Mutating a nanobody against a RelE/ParE family toxin

The site on this type II toxin-antitoxin system toxin from Furfurilactobacillus rossiae posed a mixed chemical problem. Its helices presented greasy side chains interspersed with charged ones, next to a strand with backbone available for hydrogen bonding. A binder had to cover the nonpolar surface without stranding the polar groups around it. All structures and effects on binding described here were computed predictions, not measurements.

Target sequence: MTFSVEITDVVHAQLDEIYVQVSSNFGKAIAKKSIDKIIEQIMNLSVFPRMGHNGRKAGLNIPSNYYLLFLKRNTLVYQIIDDEKIILIEEIYDAHQEIATAIQNKIGIQRIQQKPEL

Starting nanobody, numbered sequentially along the chain rather than by an antibody scheme: QVQLQESGGGLVQAGGSLRLSCAAAGRISGAEAMGWFRQAPGKEREFVGTMFRRPSSTYYADSVKGRFIISRDNAKNTVYLQMNSLKPEDTAVYYCAALTSLTRDASNVDYWGQGTQVTVSS

Co-folded model of the target and the binder:
């Protein structure tokens, strides 16, 4: 049984930003390939939901169903909702960012304050 | 009600090309992607490829990667499947699909077209 993948408005904006940056630096053809590669990895999560690393086991202070997928230039943060068979893509960070700090500032605040479920 | 109508199918010799069109009638609310599946005789409907809404991005099954190209005309609300270097194995009914979440699984598709036959002869 495979998962379906949901993408937040935040992630849509982050993908747009990646496209613009790569297009400006390397041209539209390379930017399209970069986005296609990210989407390909996101689609692979539907078959292999746990191919990323568990965030809590990696020492991050986040809920236990959060995972990190390390890509060449980015880190994808997602949660596995086993009951619904859903992968929810939460954030895409630059690979050089301080991941622990970025997660606490964005994901912790949004999930704790607004989400009525896990 | 959303209606998806495929066109452009037909008979073509191996190595040839065809371009399928999928016109959406009405508004597809909540769709994250539009794409293509296909069903060969005696087989289950299988994923061919999809075009992500924003930013525009394409993702293909391994069996068609490099030969098939999905494109979109936003003004006409139409998605295309350009099929190049066709093989007899590509013979199938091709279905347009609209998706509110990303999936390779036909059971998770929200809206189907009626299908168009593509036959590739030796």
């Amino acid at each position: 049984m495979t998962f379906s993948v949901e993408i937040t408005d935040v992630v849509h904006a982050q993908l747009d930003e990646i496209y613009v940056q790569v297009s400006s630096n390397f041209g539209k053809a390379i930017a399209k390939k970069s986005i296609d590669k990210i989407i390909e990895q996101i689609m692979n999560l539907s078959v292999f939901p746990r191919m990323g690393h568990n965030g809590r086991k990696a020492g991050l202070n986040i809920p236990s169903n959060y995972y990190l997928l390390f890509l060449k230039r980015n880190t994808l943060v997602y949660q596995i909702i086993d009951d619904e068979k859903i992968i929810l893509i939460e954030e895409i960070y630059d690979a050089h960012q301080e991941i622990a700090t970025a997660i606490q500032n964005k994901i912790g605040i949004q999930r704790i304050q607004q989400k009525p479920e896990l | 009600q959303v209606q998806l109508q495929e066109s452009g199918g037909g008979l073509v010799q191996a190595g040839g090309s065809l371009r399928l069109s999928c016109a959406a009638a009405g508004r597809i609310s909540g769709a994250e992607a539009m794409g293509w599946f296909r069903q060969a005789p005696g087989k289950e409907r299988e994923f061919v490829g999809t075009m992500f809404r924003r930013p525009s991005s394409t993702y293909y099954a391994d069996s068609v990667k490099g030969r098939f190209i999905i494109s979109r005309d936003n003004a006409k609300n139409t998605v295309y499947l350009q099929m190049n270097s066709l093989k007899p194995e590509d013979t199938a009914v091709y279905y347009c699909a609209a998706l509110t979440s990303l999936t390779r699984d036909a059971s998770n598709v929200d809206y189907w077209g009626q299908g168009t036959q593509v036959t590739v002869s030796s």

In the starting model, the nanobody's CDR2 lay across the helices, CDR3 met the strand, and CDR1 reached target His12. Each variant was made from, and compared with, the best design so far, called the incumbent.

1. With Glu32Asp+Ser57Lys+Asp105Pro, the modelled interface deteriorated, and no reliable binding mode emerged. Binder Glu32 in CDR1 and Ser57 in CDR2 had hydrogen-bonded to target His12 and Asp36, respectively, while Asp105 in CDR3 only grazed target Thr2. Shortening the acid or crowding the serine's site could have hurt, but the mutations could not be separated.

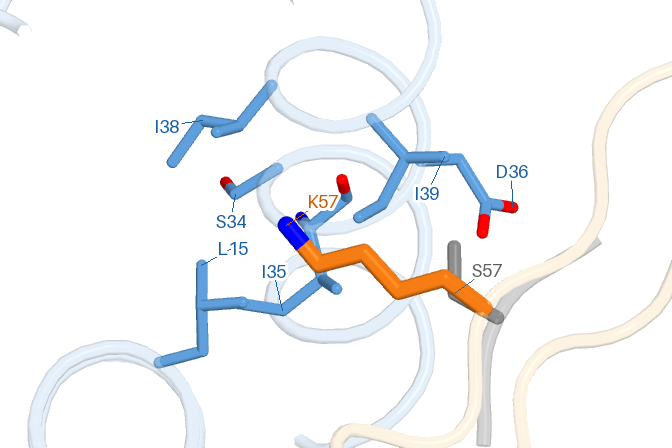
Ser57Lys overlaid on the earlier pose near target Ile35, Asp36 and Ile39, with the old side chain gray, the new one orange and target residues blue. These views use one predicted model apiece and draw its polar contacts as dashes; only those that persist from model to model count as bonds in the text.

2. Glu32Pro+Tyr59Phe+Leu102Asn made the modelled interface deteriorate, leaving the pose uncertain. Proline could not supply the glutamate's hydrogen bond, and CDR2's Tyr59, which had rested on target Glu40 and Met43, lost its hydroxyl. In CDR3, a polar amide replaced a leucine that had contacted target Ile7 and Met43. Any of these might have contributed.

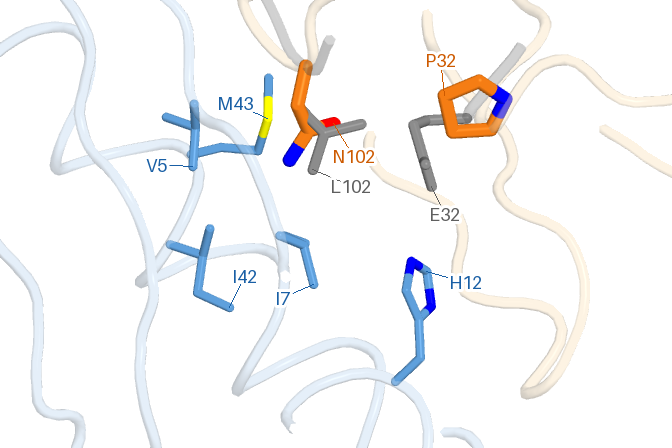
Leu102Asn and Glu32Pro superimposed on the earlier pose, with target Val5, Ile7, His12 and Met43.

3. On Leu102Ser alone, the modelled interface deteriorated and the nanobody had no dependable placement. The leucine had paired its backbone with target Val5 while covering target Ile7 and Met43. Serine could in principle make the same backbone bond, so the missing nonpolar side chain was the likely cause.

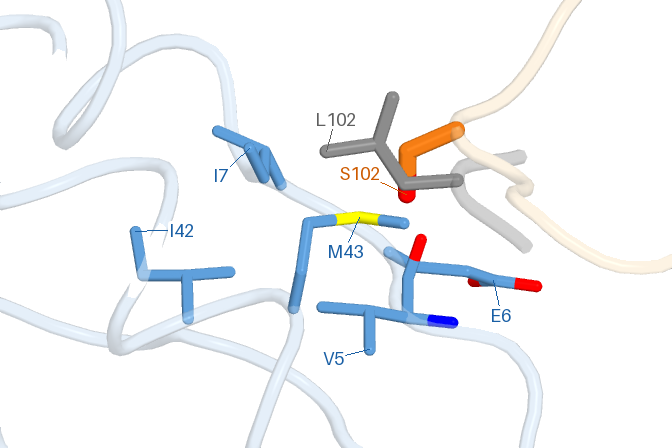
Leu102Ser overlaid on the earlier pose beside target Val5, Ile7 and Met43.

4. Tyr59Leu left the modelled interface essentially unchanged, and the incumbent stayed. Leucine kept the tyrosine's contacts with target Glu40 and Met43 and added Ile39, suggesting that an aromatic ring was dispensable here.

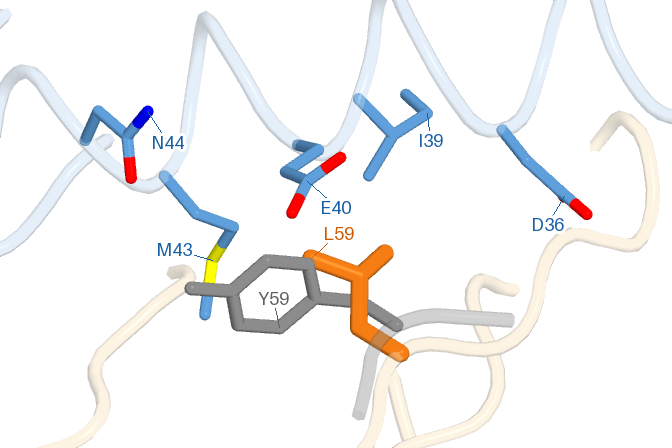
Tyr59Leu with target Ile39, Glu40 and Met43.

5. The mutations Ser57Asn+Thr58Arg+Arg104Ser caused the modelled interface to deteriorate, with no trustworthy pose. All three original residues had made hydrogen bonds: Ser57 to target Asp36, its CDR2 neighbor Thr58 to target Lys32 and Asp36, and CDR3's Arg104 to target Asn44. An arginine near the target's lysine might have been repelled, though that mutation was not isolated.

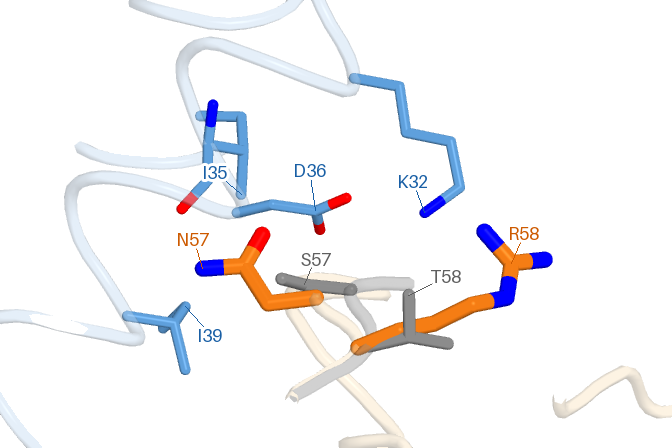
Ser57Asn and Thr58Arg placed on the earlier pose near target Lys32 and Asp36.

6. For Phe52Leu+Tyr59Lys+Leu102Thr, the modelled interface deteriorated and could not be placed with confidence. Phe52 in CDR2 had covered target Ile7, His12, Leu15 and Ile39, and the other two residues had both touched target Met43. Shrinking or polarizing all three plausibly stripped away too much hydrophobic cover.

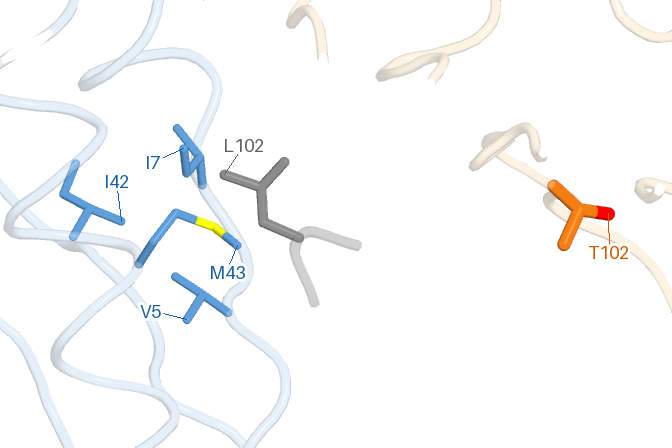
Leu102Thr superimposed on the earlier pose, with target Val5, Ile7 and Met43.

7. Ser101Arg improved the modelled interface greatly and became the incumbent. This CDR3 serine had only brushed target Ser4, Val5 and Glu6. Arginine lay against all three, reached target Ile86 and formed a salt bridge with Glu6. Its long stem and charged tip apparently suited a strand offering both surface to cover and an acid to pair with.

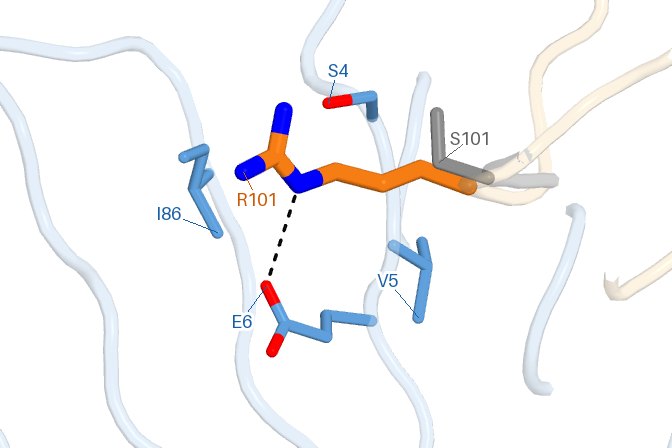
Ser101Arg with target Ser4, Val5, Glu6 and Ile86.

8. After Pro55Phe, the modelled interface deteriorated, so the mutation was set aside. The CDR2 proline had touched target Leu15 and Ile35; phenylalanine added Tyr19, and binder Tyr59 gained a hydrogen bond to target Asn44. However, binder Phe52 lost target Leu15, and binder Arg54 lost its backbone bond to target His12 and its packing against Asp16. The larger ring may have unsettled its own loop.

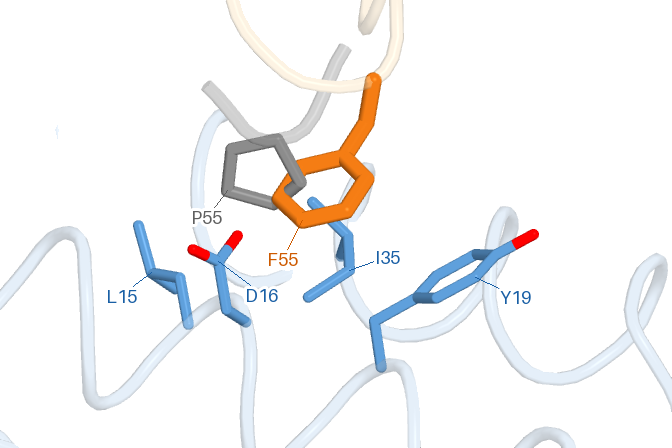
Pro55Phe among target Leu15, Asp16, Tyr19 and Ile35.

9. Ala31Ile+Pro55Phe+Arg104Ile improved the modelled interface, and all three were carried forward. Phe55 again reached target Tyr19, with some of the same losses nearby. Ile104 gave up the arginine's contacts with target Met43 and Asn44, kept Val47 and added Thr2, while position 31 in CDR1 made no steady contact before or after. Since Pro55Phe alone had hurt, the gain presumably needed one or both companions. Isoleucine was a natural match for the target's valine, but its contribution was not tested separately.

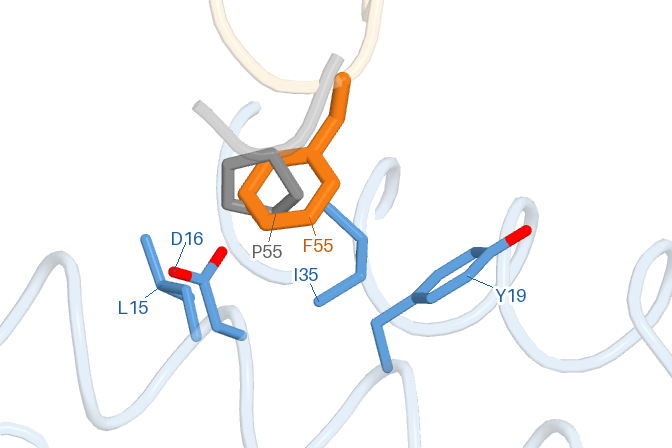
Pro55Phe, as part of the triple mutant, beside target Leu15, Tyr19 and Ile35.

10. Ser56Tyr made no appreciable difference to the modelled interface and was not kept. Both side chains at this CDR2 position merely skimmed target Lys32, so the ring seemingly found nothing to cover.

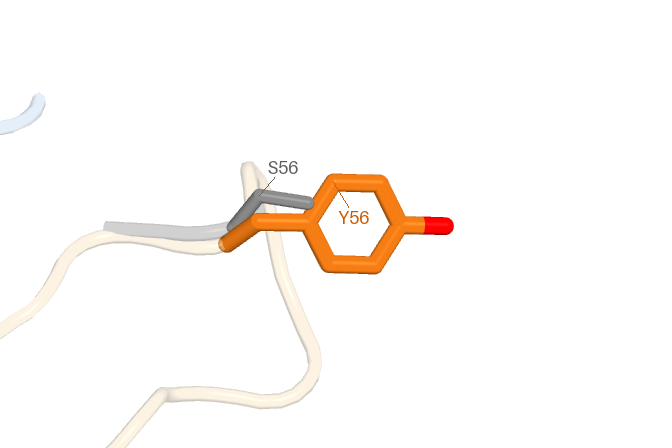
Ser56Tyr, with no target residue close enough to be drawn.

11. With Leu102Asn by itself, the modelled interface deteriorated sharply. Asparagine retained the backbone bond to target Val5 and touched Val5 and Met43. Elsewhere, binder Arg101 lost packing against target Ser4 and Glu6, and binder Glu32 lost its bond to target His12, although binder Ser56 gained one to target Lys32. As with serine, a polar group probably fitted poorly in these greasy surroundings.

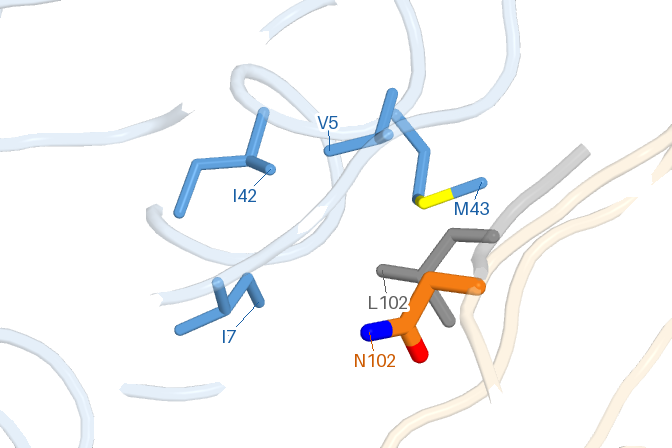
Leu102Asn with target Val5, Ile7, Ile42 and Met43.

12. The modelled interface improved with Arg53Leu, which joined the incumbent. Neither residue at this CDR2 position touched the target steadily, so direct contacts did not explain the result. Binder Thr50 gained contact with target Met43, and the backbone of binder Ser56 bonded to target Lys32, hinting at a better-seated loop.

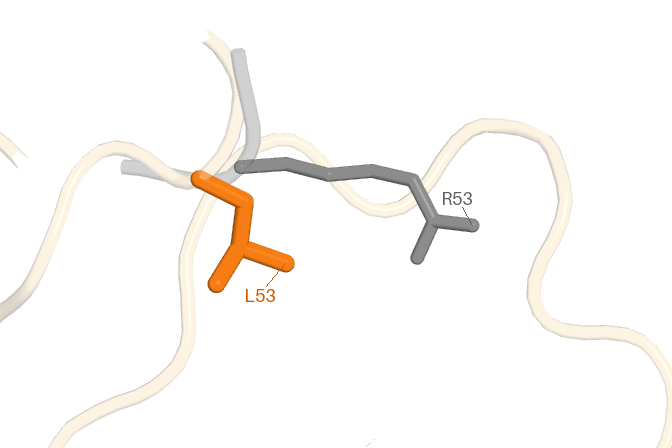
Arg53Leu, with no target residue within drawing distance.

13. Under Tyr59Arg, the modelled interface held about level, and tyrosine stayed. Arginine preserved the contact with target Met43 and the hydrogen bond to Asn44, trading packing on Glu40 for a bond to the Met43 backbone. Like leucine earlier, it seemed an even exchange.

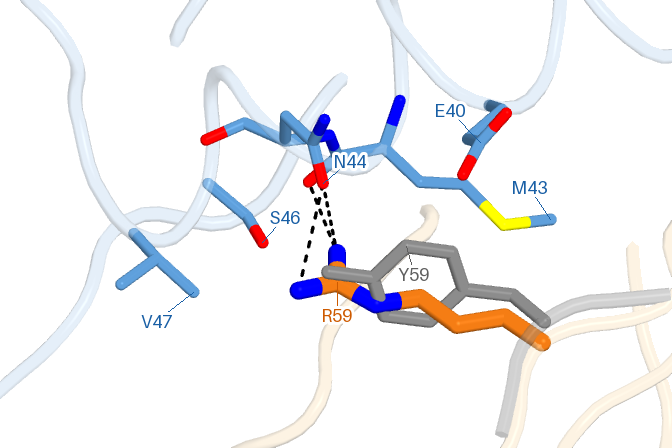
Tyr59Arg near target Glu40, Met43 and Asn44.

14. Phe55Asp+Ser57Phe+Asn108Ser made the modelled interface deteriorate severely, and the pose shifted. Asp55 kept none of the ring's contacts with target Leu15, Asp16, Tyr19 and Ile35. Phe57 still touched target Ile39 but lost the hydrogen bond to Asp36, while CDR3's Ser108 bonded to target Ser4, which asparagine had leaned on. The salt bridge from binder Arg54 to target Asp16 also broke. An acid facing a greasy patch and another acid was a plausible culprit, though not a proven one.

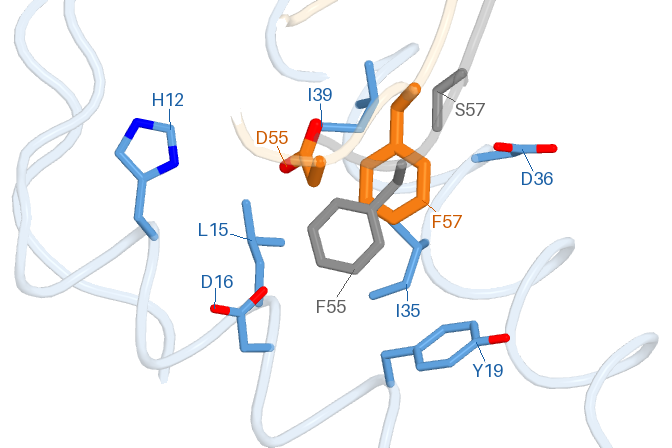
Phe55Asp and Ser57Phe with target Leu15, Asp16, Tyr19, Ile35, Asp36 and Ile39.

15. Ser57Thr left the modelled interface much as it was and was not adopted. Threonine reproduced the hydrogen bond to target Asp36 and the packing on Asp36 and Ile39. The small hydroxyl side chain appeared to be what counted, since lysine, asparagine and phenylalanine had occurred only in losing combinations.

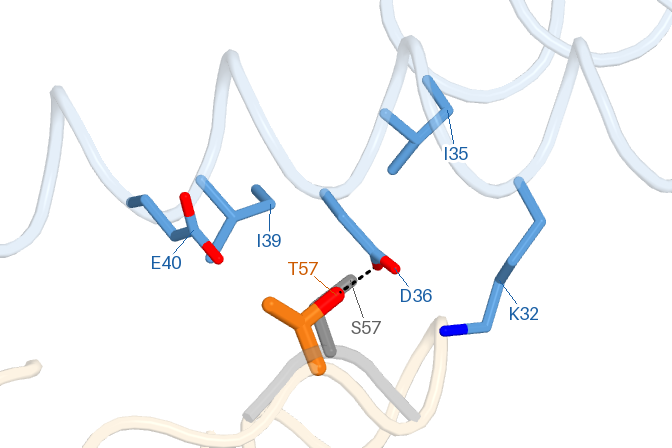
Ser57Thr beside target Asp36 and Ile39.

16. Phe52Tyr barely moved the modelled interface, so phenylalanine remained. Both rings rested on target Ile7 and Ile39, and the added hydroxyl found no hydrogen-bond partner on the target.

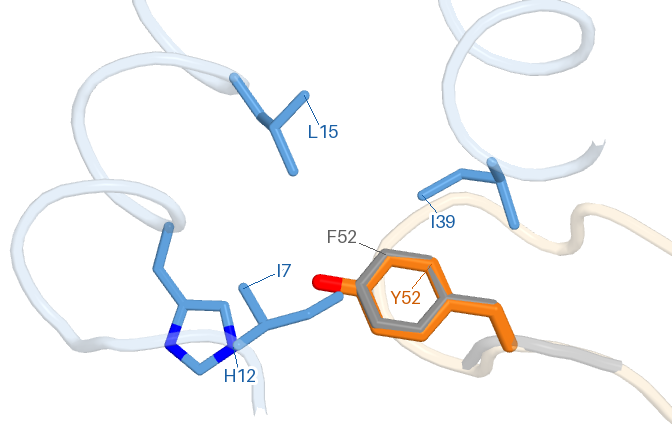
Phe52Tyr with target Ile7, His12, Leu15 and Ile39.

17. With Phe55Tyr+Leu102Phe+Thr103Ser, the modelled interface deteriorated. Tyr55 left target Asp16 and Tyr19 for His12 and Ile39, making hydrogen bonds to His12 and Lys32. Phe102 kept the backbone pairing and added packing on target Val5 and Ser46, while CDR3's Ser103 touched target Ser4 as threonine had. Meanwhile, binder Thr50, Ser57 and Arg101 each lost a packing contact. The bulkier rings may have displaced their neighbors, but no single mutation could be blamed.

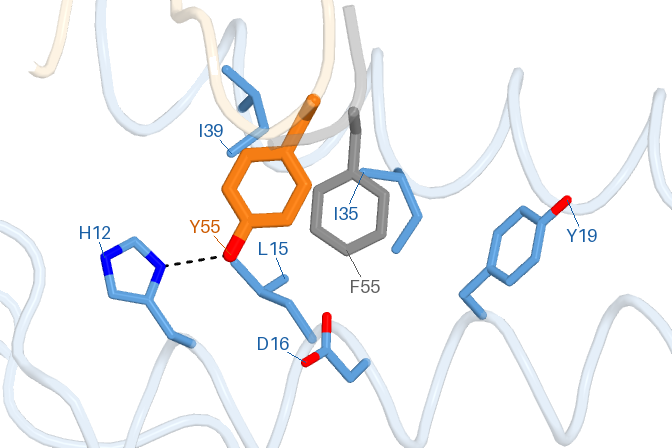
Phe55Tyr among target His12, Leu15, Tyr19, Ile35 and Ile39.

18. Phe52Leu+Leu102Gln+Thr103His caused the modelled interface to deteriorate drastically, leaving no credible pose. The variant removed the ring from target Ile7 and Ile39, put an amide in the leucine's place by target Met43, and enlarged the residue facing target Ser4. The outcome fitted the earlier trouble with polar residues at binder position 102, without isolating that cause.

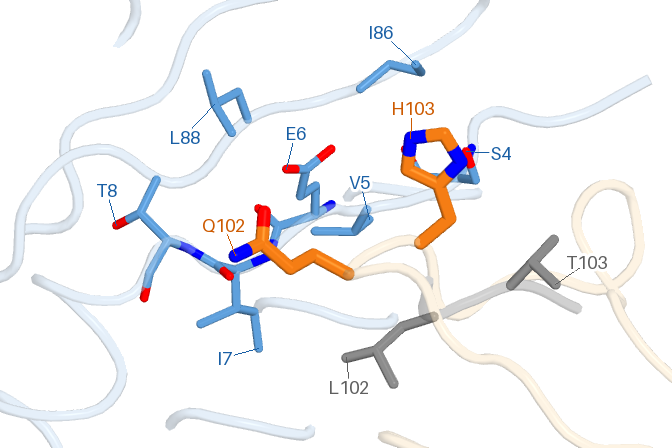
Leu102Gln and Thr103His overlaid on the earlier pose near target Ser4, Val5, Glu6 and Ile7.

The best design overall was variant 12, carrying Ala31Ile+Arg53Leu+Pro55Phe+Ser101Arg+Arg104Ile. Its modelled interface was confidently predicted and greatly improved over the start.

Final sequence: QVQLQESGGGLVQAGGSLRLSCAAAGRISGIEAMGWFRQAPGKEREFVGTMFLRFSSTYYADSVKGRFIISRDNAKNTVYLQMNSLKPEDTAVYYCAALTRLTIDASNVDYWGQGTQVTVSS

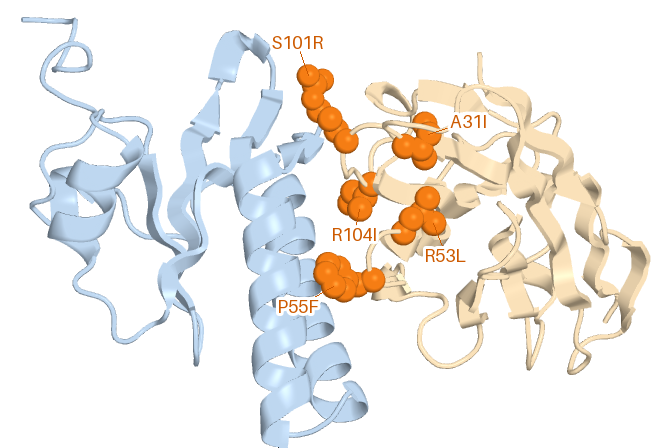
The whole final complex, with the target pale blue, the binder pale orange and the side chains that differ from the start as orange spheres.

Along the target's strand, the predictions favored arginine at binder position 101, paired with target Glu6, and leucine at 102, covering target Met43 while its backbone bonded to Val5. Over the helices, they favored an aromatic ring at binder position 52 against target Ile7 and Ile39, and serine or threonine at 57 for target Asp36. The best model also retained binder Glu32 and Arg54 as partners for target His12 and Asp16. Phenylalanine at binder position 55 was favored only together with isoleucines at 31 and 104, and leucine at 53 seemed to help indirectly. Binder positions 56 and 59 tolerated single substitutions without gain.

The predictions argued most clearly against polar side chains at binder position 102. More tentatively, from combined mutations, they disfavored an acid at 55, a larger residue at 57 and loss of the ring at 52. Extra contacts from one side chain were no guarantee of better predicted binding when its neighbors lost theirs.